# Point mutants of an antibody Fv against a DUF488 domain-containing protein

The target is a bacterial DUF488 domain-containing protein.

Target sequence: MARFRTKNLRRALTADYYTWKLTITTEMVNIGIKRIYDAPEERDGYRILVDRIWPRGVSKEDAELDEWAKEIAPSDKLRKWFDHDPDKFMEFDKRYRLELQEKEEKLNELREKAKENMLTLLYGAKDTEHNQAIVLKKILEN

Starting Fv, with heavy (H:) and light (L:) chains each numbered sequentially: VH: QVQLVQSGAEVKKPGASVKVSCKAFGYTDTVHKVHWVRQAPGQGLEWVGWIKPATGSTNYAQKFQGRVTMTRDTSISTAYMELSRLRSDDTAVYYCARRDQDDKGKIIWGQGTMVTVSS VL: DIQMTQSPSSVSASVGDRVTIACRASESIDSGLNWYQQRPGKAPQLLIYAASRLGSGVPSRFSGSGSGTDFTLTINSLQPEDFATYYCQQTDDIVWTFGGGTKLEIK

Structure prediction before any mutation:
Amino acid sequence: MARFRTKNLRRALTADYYTWKLTITTEMVNIGIKRIYDAPEERDGYRILVDRIWPRGVSKEDAELDEWAKEIAPSDKLRKWFDHDPDKFMEFDKRYRLELQEKEEKLNELREKAKENMLTLLYGAKDTEHNQAIVLKKILEN
Amino acid sequence: QVQLVQSGAEVKKPGASVKVSCKAFGYTDTVHKVHWVRQAPGQGLEWVGWIKPATGSTNYAQKFQGRVTMTRDTSISTAYMELSRLRSDDTAVYYCARRDQDDKGKIIWGQGTMVTVSS
Amino acid sequence: DIQMTQSPSSVSASVGDRVTIACRASESIDSGLNWYQQRPGKAPQLLIYAASRLGSGVPSRFSGSGSGTDFTLTINSLQPEDFATYYCQQTDDIVWTFGGGTKLEIK
Repeated sequence: MARFRTKNLRRALTADYYTWKLTITTEMVNIGIKRIYDAPEERDGYRILVDRIWPRGVSKEDAELDEWAKEIAPSDKLRKWFDHDPDKFMEFDKRYRLELQEKEEKLNELREKAKENMLTLLYGAKDTEHNQAIVLKKILEN
Repeated sequence: QVQLVQSGAEVKKPGASVKVSCKAFGYTDTVHKVHWVRQAPGQGLEWVGWIKPATGSTNYAQKFQGRVTMTRDTSISTAYMELSRLRSDDTAVYYCARRDQDDKGKIIWGQGTMVTVSS
Repeated sequence: DIQMTQSPSSVSASVGDRVTIACRASESIDSGLNWYQQRPGKAPQLLIYAASRLGSGVPSRFSGSGSGTDFTLTINSLQPEDFATYYCQQTDDIVWTFGGGTKLEIK
């Protein structure tokens, strides 16, 4: 029965905890991703750069950052190893998640910001589908 | 030509709170932050923090964390800085400032608000 | 935070003199540096922005130069109204920081 699945989750207590985390966090968290080279917009909300090294070709004045979160960007070692190689992205995702394990307090702070307004993760990489912002967005949404 | 006009001087006792306002006249944009800077008598300029009008997001200097609250009302183009648990060394002129929207290197300053904390 | 070191802390000069004031950033701020003049009892007034651009109504005897970490404010042919305190400020970072100031006094 489809309702037996609801019974296993127990809506009142334990089932609500699991459902709450998956449903409410996803619905309440507003996270965008944008290249730092794209023009700032009011709808970007809180603009946070997640590169460890400042991207070439954009001035800090033009970036309109609210935060440069170097501490949650991939380490220099991981960044150089990845070298924006799409074939390495699955392993990059895994290694980057490991690096973020000791950053949970910071991640929770960002989740709180994203509940109230858009939180836009900025990055410099040319590849819009294989970068740290993609991974970080998934982490913050869960 | 954006002009920032601040609320008038305040005299407070230690332990009280003060709330300073900063109203923008002319063009209003909510992307650029409103910064707060203070200057104690005979001292240099000290950054207190900023608020982003569009989101209400804030960033406070560590020295003021836990005592300062910045808010805004975008409907009247006004930012606020509230400082609580005042001490005599909080006596200063408090300025609001923001980047010019058209010439981003340029900073526009309010006239300043003298806050005096004395027993 | 980016530390701004301003030198000298004070300078004595005569009307007509040329005065230079230095500001050094602890890391590159590109051209994100402003200079302010503050007369006693007044708010700081913008003199130079983006390292070298004159603020509105600022006399041409004021000039700024530099980029990266080392910046200079120059006042050519000092006038009586120029005796004031001068501050540099970096605007490159999200967090603003200021130099300690230079008091320019009549000799």

Every structure and every statement about binding here comes from computation, and none has been measured in an experiment.

## Heavy-chain loops CDR-H1 and CDR-H2

The predicted outcome of K to P at position H:33 is a loss in engagement of the target. This mutation in CDR-H1 replaces a long, positively charged side chain with a ring that constrains the backbone. Neither the starting design nor the mutant can be placed reliably on the target, so contacts cannot explain the difference. The starting design remains the baseline, the best design so far and the parent of the next mutant.

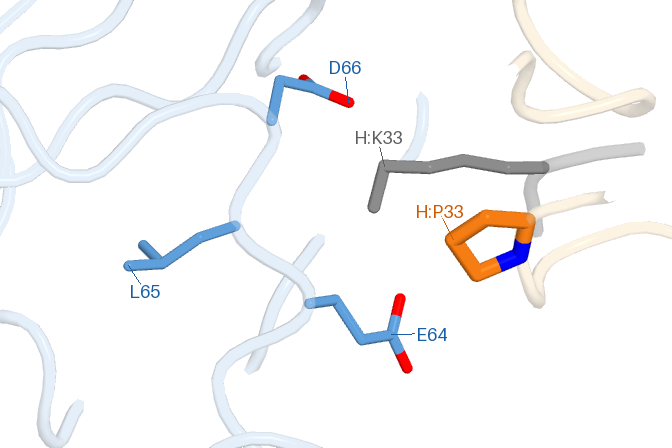
K to P at position H:33 is shown with target E64, L65 and D66, with the old side chain in gray, the new one in orange and the target residues in blue. Throughout, dashed lines are the polar contacts of just the one model drawn; some don't hold up in repeat predictions, and the text doesn't count them.

Binding is next evaluated for T to V at position H:55, which is predicted to help greatly. The starting design has no dependable placement, whereas the mutant settles with H:V55, in CDR-H2, against target G45, Y46 and N117. Valine has nearly the shape of threonine but carries a methyl group in place of the hydroxyl. A fully nonpolar side chain probably suits the surface formed by the glycine and tyrosine better, since it leaves no polar group in need of a partner. This mutant becomes the baseline.

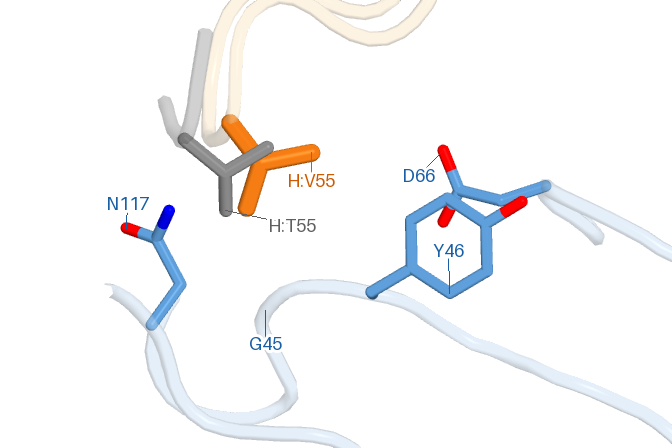
T to V at position H:55 is shown with target G45, Y46, D66 and N117.

With K to D at position H:52, the modelled grip on the target is far looser than before. In the baseline, H:K52 of CDR-H2 lies against target D66, forms a salt bridge with it and donates a hydrogen bond to the backbone of target E64, although it also sits near the positive charge of target R47. The mutant has no reliable binding orientation. Aspartate can supply neither polar interaction, and its negative charge probably repels target D66. The baseline keeps its lysine.

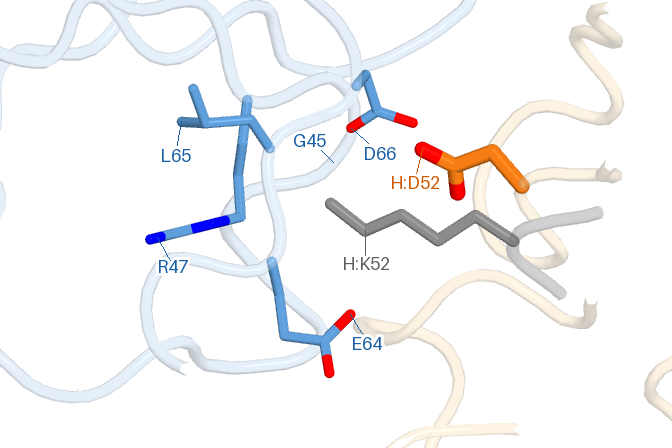
K to D at position H:52, overlaid on the baseline pose, is shown with target G45, R47, E64, L65 and D66.

S to R at position H:57 gives a worse predicted binder. In CDR-H2, H:S57 rests against target Y46 and hydrogen-bonds to target D66. Arginine touches both and forms a salt bridge with the aspartate, but it also brings its charge close to target K113.

Other contacts shift as well. H:K33 and H:H35 gain polar interactions with target E61, and L:D92 gains a backbone hydrogen bond with target K60. Meanwhile, H:K33 loses its bond to the target L65 backbone, H:W50 leaves target D66 and H:V55 leaves target N117. Accommodating the larger side chain seems to cost more than the new interactions return, and the mutation is dropped.

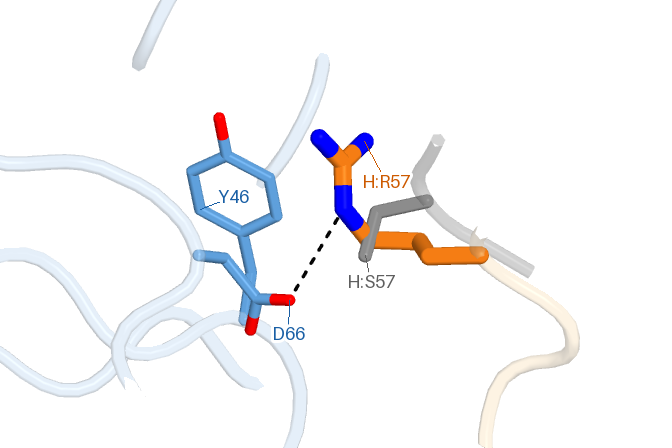
S to R at position H:57 is shown with target Y46 and D66.

The predicted outcome of K to P at position H:33, now made on the baseline carrying H:V55, is a large loss in engagement. Here the original contacts are visible: H:K33 hydrogen-bonds through its backbone to target E64 and also bonds to the backbone of target L65. With proline, the Fv no longer adopts a trustworthy pose. Removing the lysine probably weakens the hold on this target loop, and proline's rigidity and lack of an amide hydrogen may add to the damage. The baseline is unchanged.

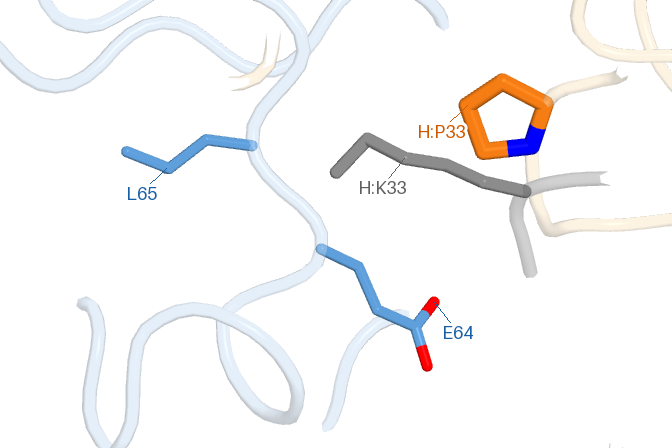
K to P at position H:33 is shown with target E64 and L65.

Binding is also evaluated for K to N at position H:33, which is predicted to hurt severely. The lysine's bonds to target E64 and L65 again give way to a complex too uncertain to interpret. Asparagine is polar and has an ordinary backbone, so the peculiarities of proline cannot account for both results. The likelier common cause is the loss of lysine's reach or its positive charge beside an acidic stretch of the target. H:K33 is retained.

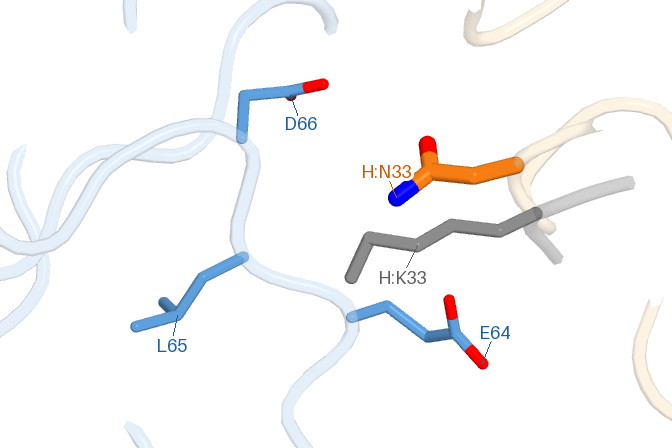
K to N at position H:33 is shown with target E64, L65 and D66.

With K to E at position H:52, the computed grip on the target is much looser than that of the baseline. Lysine's salt bridge to target D66 and its bond to the target E64 backbone are unavailable to glutamate, and no well-defined pose emerges. Glutamate is longer than aspartate yet also fares very poorly, which points to charge reversal as the shared problem. The nearby target R47 apparently offers an acid too little compensation. The mutation is not kept.

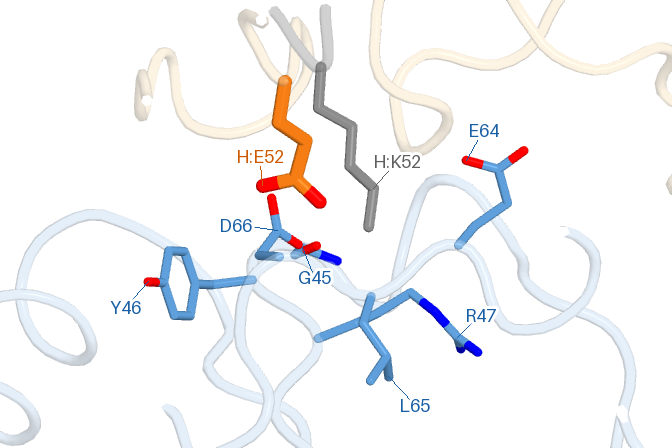
K to E at position H:52, overlaid on the baseline pose, is shown with target G45, Y46, R47, E64, L65 and D66.

## The surface around target E61 and E64

T to S at position L:91 gives essentially no change in predicted binding. L:T91, in CDR-L3, lies against E61 on a target helix, and serine maintains that contact. The two side chains share a hydroxyl and differ by a methyl group, which appears to contribute little here. The baseline keeps threonine.

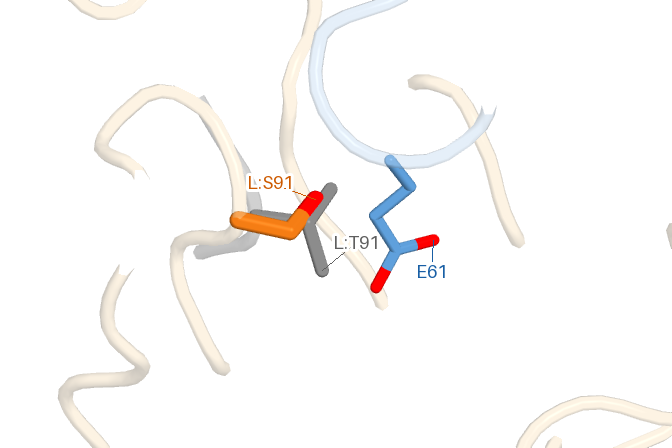
T to S at position L:91 is shown with target E61.

For H to N at position H:32, the computed effect on engagement is a loss. The histidine in CDR-H1 rests against target E64, and asparagine trades that packing for a hydrogen bond to the same residue. Both neighbours are affected: H:V31 moves from target P40 to target E42, and H:K33 loses its backbone bond to target E64. The flat histidine ring may therefore help hold this part of the loop in register, a role that the new hydrogen bond does not replace. The histidine stays.

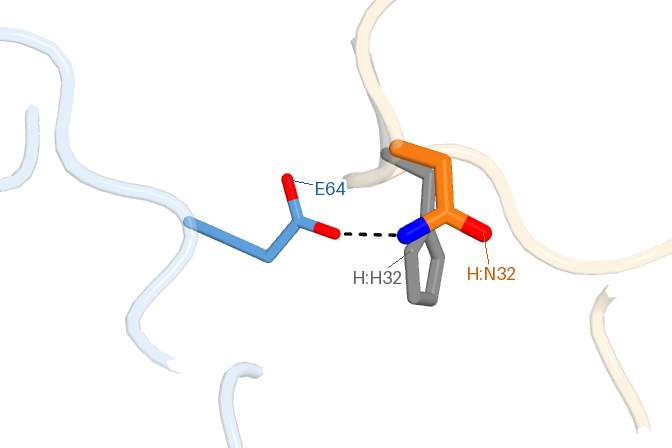
H to N at position H:32 is shown with target E64.

Binding is then evaluated for I to Y at position H:107, which is predicted to help. The isoleucine in CDR-H3 makes no consistent contact with the target, while tyrosine reaches target E61 and hydrogen-bonds to it. L:N34 gains a bond to the same glutamate, although H:R99 loses one to its backbone. A carboxylate can accept several hydrogen bonds, and supplying donors from both chains plausibly offsets the cost of drawing it out of water. H:Y107 joins the baseline.

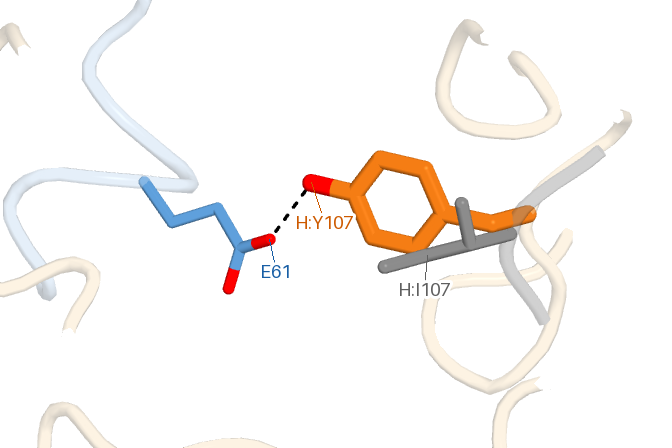
I to Y at position H:107 is shown with target E61.

## CDR-L3 and CDR-H2 along the target loop

With I to F at position L:94, the modelled grip on the target is tighter than before. In CDR-L3, L:I94 contacts target E67, whereas phenylalanine nestles against target W54, K60, L65 and W68. The tryptophans, the leucine and the aliphatic part of the lysine offer a largely nonpolar surface well suited to an aromatic ring. This packing probably outweighs the accompanying loss of contact between H:W50 and target D66. The mutation is carried forward.

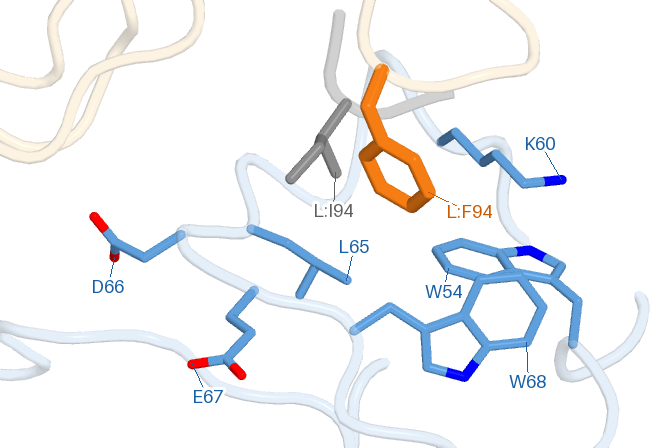
I to F at position L:94 is shown with target W54, K60, L65, D66, E67 and W68.

S to W at position H:57 gives a far worse predicted binder. In the current baseline, the serine touches target D66 and hydrogen-bonds to it. Tryptophan gives up that interaction and lies on target G45, Y46 and N117, the patch already used by H:V55. The valine loses its contact with target G45, and a new salt bridge from H:K33 to target E64 does not rescue the mutant. Together with the arginine result, this suggests that bulky residues at H:57 disturb the seating of H:V55. Serine is retained.

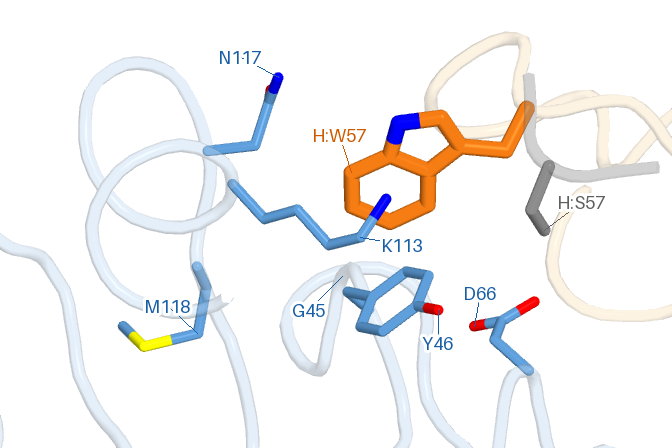
S to W at position H:57 is shown with target G45, Y46, D66, K113, N117 and M118.

The predicted outcome of K to R at position H:52 is an improvement in engagement. Arginine preserves the packing and salt bridge with target D66, while its hydrogen bond goes to the backbone of target G45 instead of E64. It also lies against target R47, despite their like charges. In CDR-H1, H:T30 gains a backbone hydrogen bond to target E42, H:V31 comes to touch that glutamate, and H:K33 settles against target E64.

The broad guanidinium group seems to fit this site more fully than lysine's amine while keeping the positive charge that both acidic mutants lack. This mutant becomes the baseline.

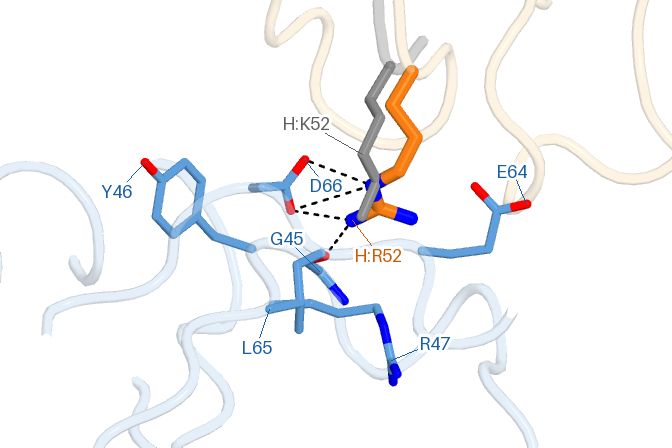
K to R at position H:52 is shown with target G45, Y46, R47, E64, L65 and D66.

## The surfaces around target E42 and K60

Binding is evaluated for D to N at position H:29, which is predicted neither to help nor to hurt appreciably. The aspartate in CDR-H1 only grazes target E42, and asparagine makes fuller contact with it. Elsewhere, H:H32 gains a hydrogen bond to target E64, while L:D92 loses its packing against target K60. Removing a negative charge beside a glutamate might seem useful, but any repulsion may be weak at so glancing a contact, or the gains and losses may cancel. The baseline keeps aspartate.

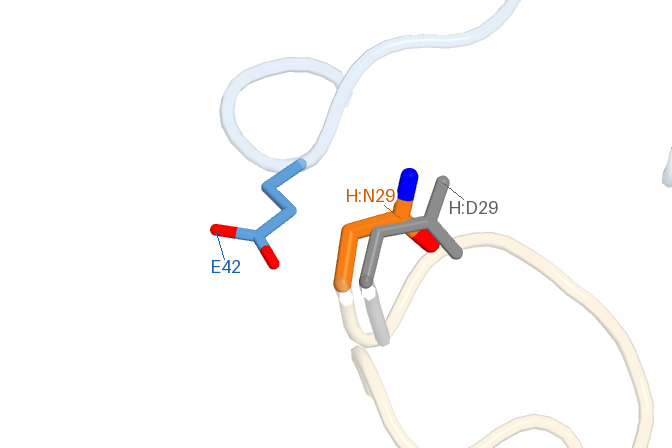
D to N at position H:29 is shown with target E42.

With D to Y at position L:93, the computed grip on the target is about as tight as before. L:D93, in CDR-L3, has only marginal contact with target K60, whereas tyrosine sits against target W54, K60, L65 and W68. That surface is already served by L:F94, which now loses target W54, and L:D92 loses both its backbone hydrogen bond and its packing with target K60. The added ring thus appears to gain its contacts at its neighbours' expense. The mutation is not adopted.

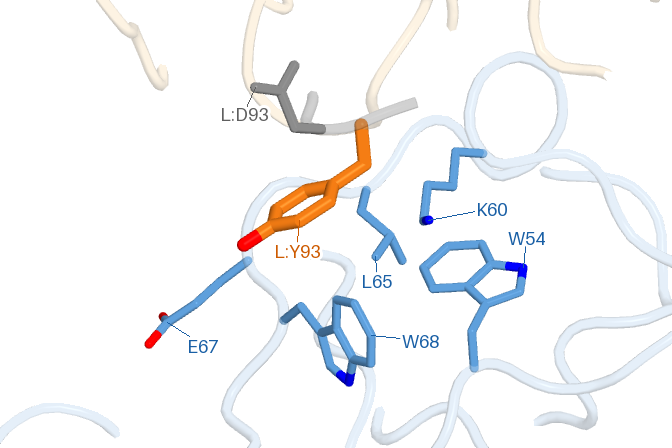
D to Y at position L:93, with the baseline binder overlaid on the mutant pose, is shown with target W54, K60, L65, E67 and W68.

## The interface as a whole

The best design in the series combines T to V at position H:55, I to Y at position H:107, I to F at position L:94 and K to R at position H:52. It is predicted to bind far better than the starting design, and its interface is modelled with confidence.

Final sequence: VH: QVQLVQSGAEVKKPGASVKVSCKAFGYTDTVHKVHWVRQAPGQGLEWVGWIRPAVGSTNYAQKFQGRVTMTRDTSISTAYMELSRLRSDDTAVYYCARRDQDDKGKYIWGQGTMVTVSS VL: DIQMTQSPSSVSASVGDRVTIACRASESIDSGLNWYQQRPGKAPQLLIYAASRLGSGVPSRFSGSGSGTDFTLTINSLQPEDFATYYCQQTDDFVWTFGGGTKLEIK

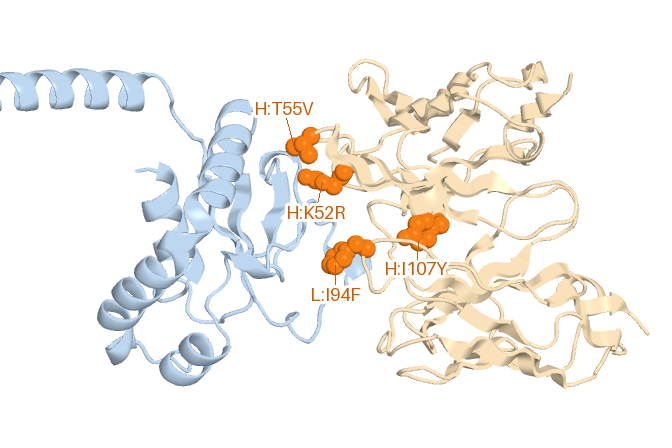
The whole final complex is shown with the target in pale blue, the binder in pale orange and the side chains that differ from the start as orange spheres.

The predictions favor positive charges and hydrogen-bond donors facing the target's acidic E61, D62, E64 and D66. Arginine is preferred to lysine at H:52, where it pairs with target D66. Lysine at H:33 and histidine at H:32 hold the loop around target E64, while H:T30 and H:V31 extend the contact to target E42. In CDR-H3, H:R99 forms salt bridges with target E61 and D62, and H:K104 with target D62, although neither position is tested by mutation. Tyrosine at H:107 joins L:N34 in hydrogen bonding to target E61.

The predictions also favor nonpolar side chains matched to two separate patches: a compact valine at H:55 against target G45, Y46 and N117, and an aromatic ring at L:94 against target W54, K60, L65 and W68. Next to that ring, L:D92 pairs with the charge of target K60. Position H:57 is best left as a small serine that can bond to target D66.

Little is expected from serine at L:91, asparagine at H:29 or an additional aromatic ring at L:93. The changes to avoid, according to the predictions, are an acid at H:52, proline or asparagine at H:33, asparagine at H:32, the more polar threonine at H:55 and a bulky side chain at H:57.